The starting design is a 76-residue minibinder with three helices, modelled against an SRPBCC family protein from Mycobacteriales.

Target: MTVTSPIGEVRPEHDRATGSDLVMLHYVRGFAIPIVDVWERLTESATLPTWFGTVVEDSGGEDSGRDLQVALDDDCLQKTVSIRVQHCEAPHRADLQLHNAILEITLHQVGVVTTLEVVRRHLHPSDLPVTGPRLQFYLDRLDAALNDAPLPRFDAYQGLETEYHWVSD

Starting binder: DSIEEEFIRFAREYIEEANRKGVNKTPDKFSDVYSEEGGSYKRPEELFDEELDEEDREFVEELIDAFIDYLREKYR

Computed backbone of the complex, before any changes:
């Protein structure tokens, strides 16, 4: 019932030239699993249903410009999201556009460990209580799928919104 | 620095400390993997030619957890 996975780190955006108060969320995970297996689980349409959702449309290709429609595996929502692959450099880097949001994914093989970074860019602080637990939830489902463990359910994550709170001055 | 560079430095120190404290055998198996210079990567098949046994996997998972805790303290 209690979620014990790492919470995303909230940081201010580096490019403050516009005077924006935007933030980013930064997640780091590690897996004792080969990078090609982590990459495959993250990116191939056949594996996404094991942790993320069902691909209902796929324009094909592996390079920038690939469009996906994914019906999310979410016990509280029936939602299809559009994902555009802006940059893909297998097995190390994927930059994704979800609506007007950017998600940057980076993998490295370091010995027998694969490191994963996920960065959600240009987030309004008011969206932290919704976005933070949701990203944490899907990363935990990826972890579970990679380790053949039971997938978490989102209801356990609803209490985490206070962990992703931004206090305005 | 990048996360992978930080992990390499952290892992090296973690393994040296484990060796110093007598957590034998498992750290020796990994020490050469994390001492590589030049940033060259081996193919994953070569690194996982045999699956990690339970003891090695537990050590690596503890290393990963320790690294995540280290990052939380550093970027707090």
């Amino acid at each position: 019932m209690t979620v014990t996975s790492p919470i995303g780190e909230v940081r201010p955006e580096h490019d403050r030239a516009t005077g924006s108060d935007l933030v980013m969320l930064h997640y780091v995970r590690g897996f004792a699993i080969p990078i090609v297996d982590v990459w495959e689980r993250l990116t191939e349409s056949a594996t996404l249903p094991t942790w993320f959702g069902t691909v209902v449309e796929d324009s094909g290709g592996e390079d920038s410009g690939r469009d996906l429609q994914v019906a999310l595996d979410d016990d509280c929502l029936q939602k299809t999201v559009s994902i555009r692959v802006q940059h893909c450099e297998a097995p190390h880097r994927a930059d994704l556009q979800l609506h007007n949001a950017i998600l940057e994914i980076t993998l490295h093989q370091v010995g027998v460990v694969t490191t994963l970074e996920v960065v959600r860019r240009h987030l309004h602080p008011s969206d932290l209580p919704v976005t933070g637990p949701r990203l944490q939830f899907y990363l935990d489902r990826l972890d579970a799928a990679l380790n053949d463990a039971p997938l978490p359910r989102f209801d356990a994550y609803q209490g985490l919104e206070t962990e992703y709170h931004w206090v305005s001055d | 620095d990048s996360i992978e560079e930080e992990f390499i430095r952290f892992a090296r120190e973690y393994i040296e400390e484990a060796n110093r404290k007598g957590v034998n055998k498992t750290p020796d198996k990994f020490s050469d993997v994390y001492s590589e210079e030049g940033g060259s990567y081996k193919r994953p098949e070569e690194l996982f030619d045999e699956e990690l046994d339970e003891e090695d996997r537990e050590f690596v998972e503890e290393l990963i957890d320790a690294f995540i805790d280290y990052l939380r303290e550093k970027y707090r």

The binder's first helix lies across target strands at Val28, His108, Val110 and Val113. Its second helix and the following loop meet the target's Gly111–Val112 turn, while its third helix runs from Ala32 toward Pro6 and Glu9. Every structure and outcome here is computed, and binding has not been measured. Each variant is compared with the baseline, the best design up to that point.

Binder Phe67, in the third helix, has no lasting contact with the target. Is the predicted effect of F67W on affinity positive, negative, or null? Strongly negative. The model cannot place the variant reliably, and the contacts do not explain why.

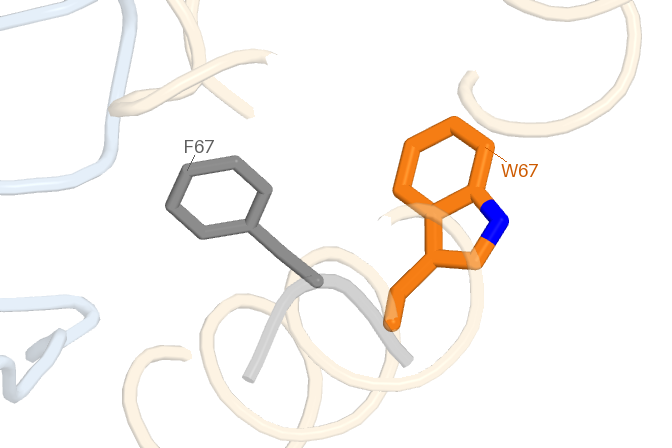
F67W laid onto the baseline pose, with the old side chain gray and the new one orange; target residues, blue in close-ups, are too distant to appear. Each close-up shows one of several predicted models, with close polar atoms joined by dashes; the text counts only contacts that most of the models share.

Binder Ile8 rests on target Val110, Leu71 rests on Val28, and loop residue Tyr41 has no regular partner. Any predicted binding penalty from I8P/Y41F/L71F? Yes, a large one, with no dependable pose. Proline may disrupt the first helix, though no swap can be blamed individually.

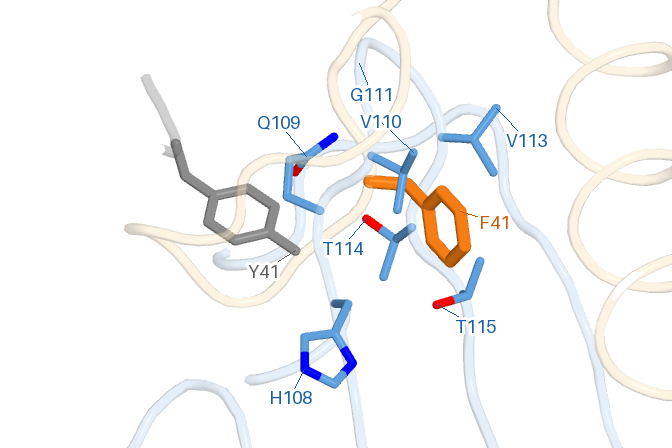
Y41F laid onto the baseline pose, near target Gln109, Val110 and Gly111.

Binder Ile3, in the first helix, sits against target Val28, Thr115 and Glu117. Is the I3R variant worth pursuing for binding? No, it is predicted to bind far worse, and its placement is uncertain. Arginine might pair with Glu117, but losing a compact nonpolar group against Val28 probably matters more.

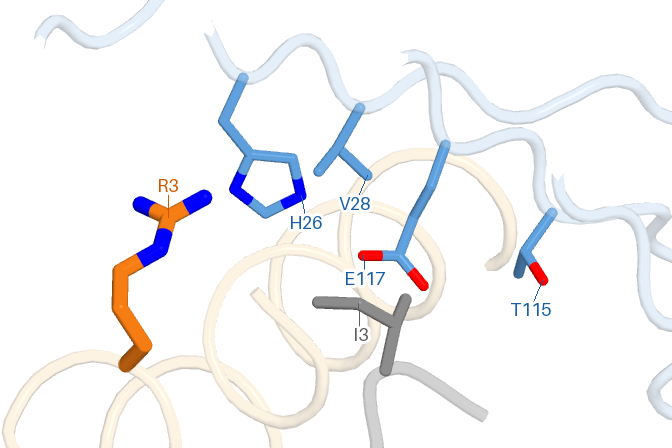
I3R laid onto the baseline pose, with target His26, Val28, Thr115 and Glu117.

In the binder's loop, Pro44 grazes target Gln109, and Phe48 covers Ala32, Ile33, Pro34 and Val112. Arg57, in the third helix, hydrogen-bonds to the Ala32 backbone. Does P44F/F48Y/R57K raise modelled affinity, lower it, or leave it alone? It lowers it sharply, leaving no trustworthy pose. Losing proline could loosen the loop, but the swaps cannot be separated here.

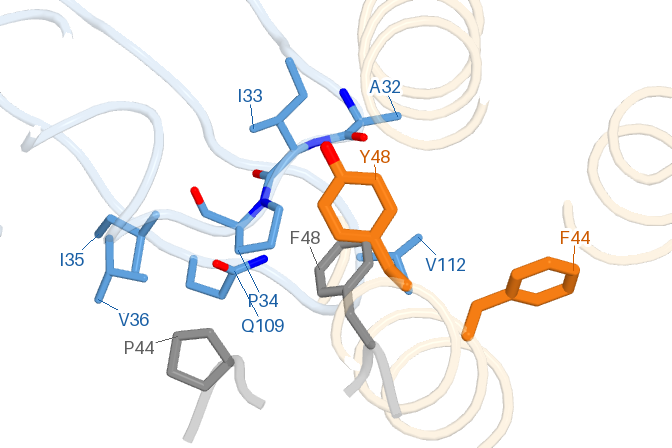
F48Y and P44F laid onto the baseline pose, near target Ala32, Pro34, Gln109 and Val112.

Binder Ile64, midway along the third helix, nestles against target Gly30, Phe31 and Val113. Does I64F carry a predicted binding penalty? Yes, a heavy one, and the model finds no convincing arrangement. The aromatic ring is probably too large for this close fit.

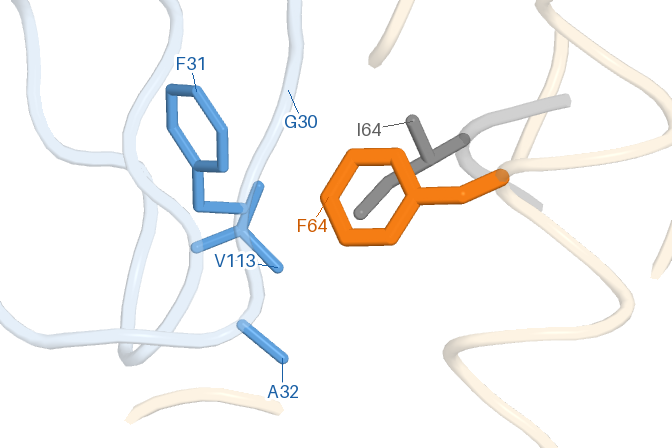
I64F, with target Gly30, Phe31, Ala32 and Val113.

Binder Leu47, in the loop, only brushes target Val112. Is the L47N variant worth pursuing? Yes, it is predicted to bind far better and becomes the baseline. Asn47 lies against target Gly111, and binder Pro44 now settles against Gln109, hydrogen-bonding to it through its own backbone. Asparagine suits turns and may help the loop adopt a better-fitting shape.

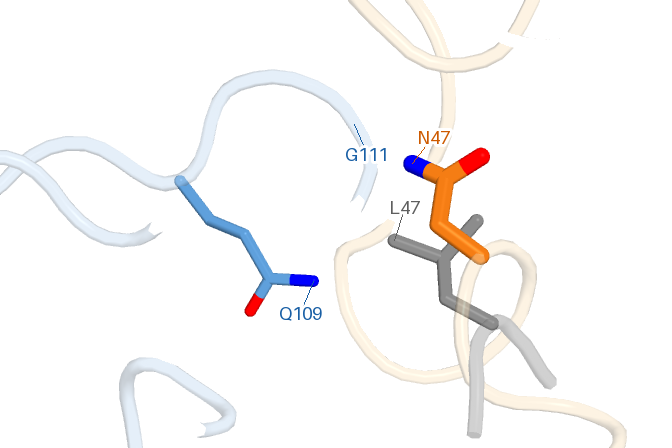
L47N, with target Gln109 and Gly111.

Binder Val33, in the second helix, touches target Gly111. Is the computed effect of V33T on affinity positive, negative, or null? Essentially null, so the baseline stays. Threonine has nearly the shape of valine and keeps the contact. The Pro44 hydrogen bond disappears at no evident cost, suggesting that it alone does not explain the benefit of Asn47.

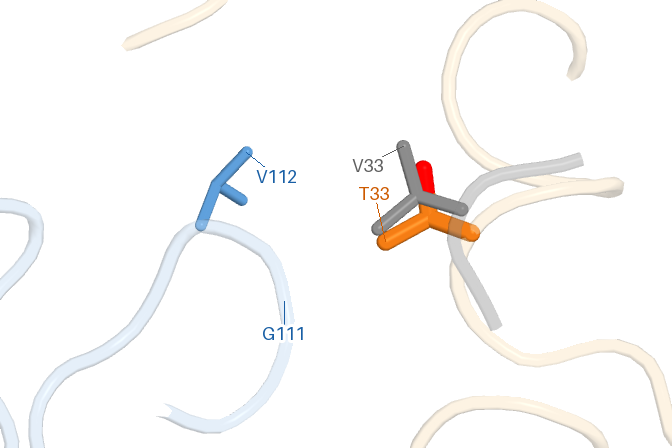
V33T, with target Gly111 and Val112.

Binder Phe7, in the first helix, leans on target Val110 and Val113. Any modelled binding penalty from F7Y? Yes, a clear one. Tyr7 keeps those partners and binder Tyr41 reaches Val110, but the hydrogen bonds from binder Glu4 to His108 and Pro44 to Gln109 are lost. The added hydroxyl may sit poorly on this nonpolar patch and nudge the helix.

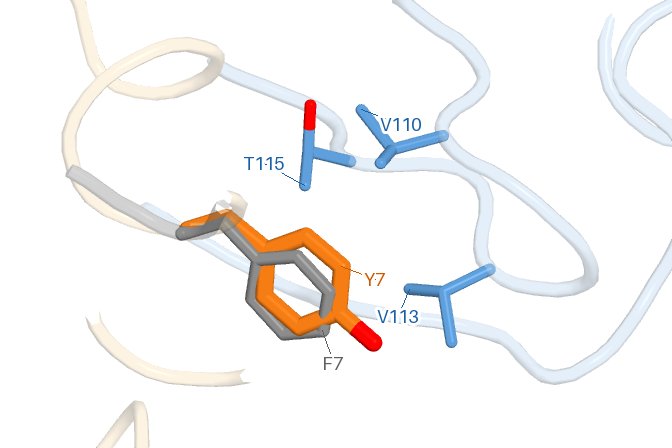
F7Y, with target Val110, Val113 and Thr115.

Binder Ile3 meets target Val28, Thr115 and Glu117, and Phe30 meets Val112. Binder Glu4 hydrogen-bonds to His108 and touches Val110, close to the similarly charged Glu117. Is I3V/E4K/F30M worth pursuing for binding? No, it is expected to bind worse. Val3 keeps its partners, but Lys4 loses the hydrogen bond and Met30 leaves Val112. Binder Tyr34 also lets go of Val110 and Gly111. These losses seem to outweigh any relief of charge repulsion.

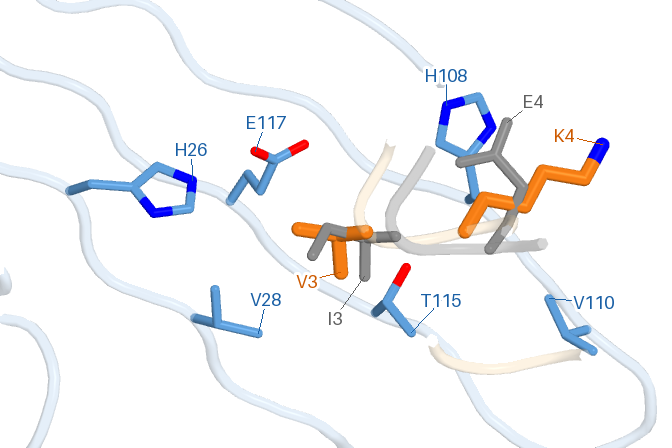
I3V and E4K, with target Val28, His108, Val110 and Glu117.

In this baseline, binder Ile64 contacts target Ala32 as well as Gly30, Phe31 and Val113. Is the predicted effect of I64R positive, negative, or null? Strongly negative, with no reliable placement. Taken with I64F, this suggests a snug, nonpolar site unsuited to large side chains.

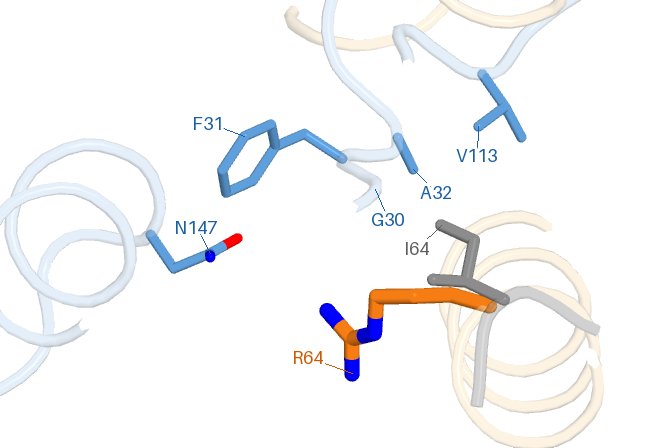
I64R laid onto the baseline pose, with target Gly30, Phe31, Ala32, Val113 and Asn147.

Binder Arg57 donates a hydrogen bond to the backbone of target Ala32. Any predicted binding penalty from R57V? None to speak of, and no bonus either, so arginine stays. Val57 does not hold onto the target, Ile64 slips off Ala32, and the Pro44 hydrogen bond goes. The arginine's bond appears dispensable, perhaps because water competes for it.

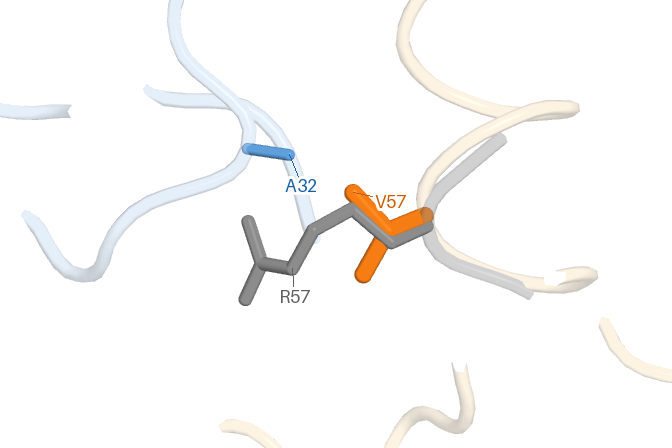
R57V, with target Ala32.

Binder Val33 touches target Gly111, Ile68 lies against Pro6 and Val28, and Lys74 has no consistent partner. Is V33L/I68E/K74R worth pursuing? No, it is predicted to bind far worse. The binder takes a different pose, with Glu68 against Val110 and Gly111 and hydrogen-bonded to the Val112 backbone, while Leu33 and Arg74 make no stable contact. A charge facing the original nonpolar patch may drive the move, though that swap is not tested alone.

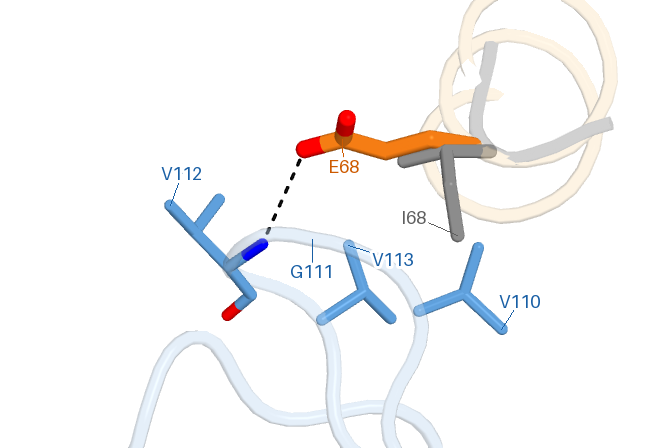
I68E with the old binder laid onto the new pose, near target Val110, Gly111 and Val112.

Binder Phe48 spans target Ala32 to Pro34, Gln109 and Val112, Phe67 has no regular partner, and Ile68 meets Pro6 and Val28. Does F48Y/F67W/I68M raise computed affinity, lower it, or leave it alone? It raises it, and this variant becomes the baseline. Tyr48 keeps Pro34, Gln109 and Val112, Trp67 reaches Val28 and Thr115, and Met68 lies against Pro6 and Arg29. Binder Leu71 gains Pro6, and Arg72 gains Thr4.

F67W fared badly alone in the starting design, as did the earlier combination containing F48Y, so context seems to matter. Flexible methionine may make room for tryptophan at Val28, or Asn47 may steady the pose, but no single swap can take the credit.

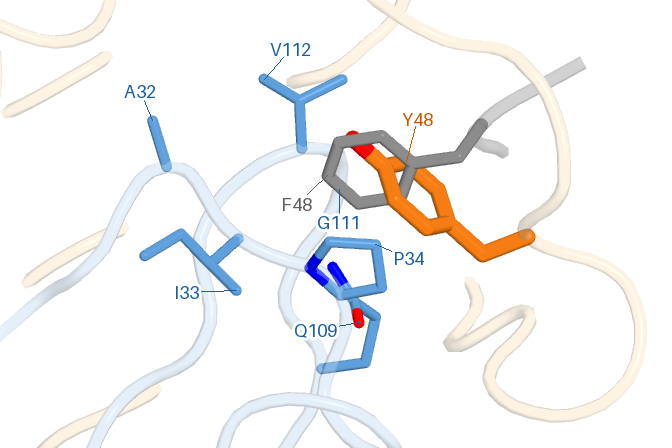
F48Y, with target Ala32, Ile33, Pro34, Gln109 and Val112.

Binder Glu4 hydrogen-bonds to target His108, Glu45 skims Gln109, and Arg57 bonds to the Ala32 backbone. Any modelled binding penalty from E4R/E45A/R57M? Yes, a clear one. Arg4 still touches His108 and Val110 but forms no hydrogen bond, Ala45 loses contact, and Met57 only grazes Ala32, which binder Val60 leaves. Since R57V was tolerated and the variant containing E4K also suffered, losing Glu4 is a plausible but unproven cause.

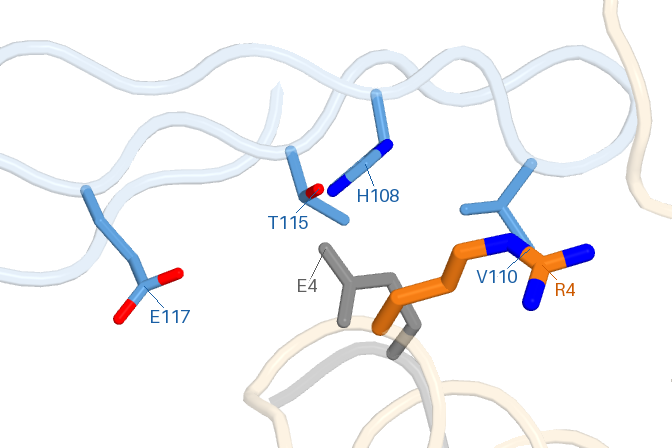
E4R, with target His108, Val110, Thr115 and Glu117.

Binder Trp67 covers target Val28 and Thr115. Is the W67N variant worth pursuing for binding? No, it is predicted to bind far worse, and no pose is convincing. Small, polar asparagine probably cannot cover that surface and may also weaken the helix.

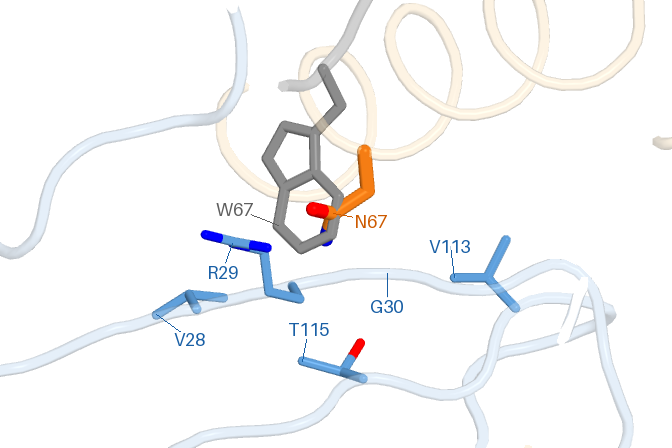
W67N laid onto the baseline pose, with target Val28, Arg29, Gly30, Val113 and Thr115.

The best design overall carries L47N/F48Y/F67W/I68M. It is predicted to bind far better than the start, with a confidently modelled interface.

Final binder: DSIEEEFIRFAREYIEEANRKGVNKTPDKFSDVYSEEGGSYKRPEENYDEELDEEDREFVEELIDAWMDYLREKYR

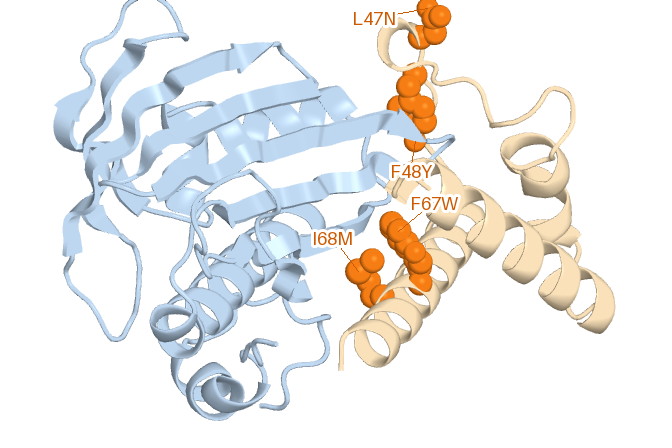
The final complex, with the target pale blue, the binder pale orange and the changed side chains as orange spheres.

For this target, the predictions favor nonpolar coverage of Val28, Val110, Val112 and Val113. The binder supplies it with compact aliphatic side chains at positions 3 and 64, phenylalanine at 7, and Trp67 in the company of Met68 and Tyr48. Around the target's Gly111 turn, they favor asparagine over leucine at binder position 47, possibly for loop shape, since it makes no steady contact in the final model. Glu4 against target His108 and the Phe30 and Tyr34 contacts at the turn look worth keeping, although that evidence comes from combined swaps.

Binder positions 33 and 57 tolerate threonine and valine, respectively. The predictions argue against arginine at 3 or 64, an aromatic ring at 64, a hydroxyl on Phe7 and a small polar residue at 67, and, less certainly, against positive charge at 4, negative charge at 68 or proline at 8.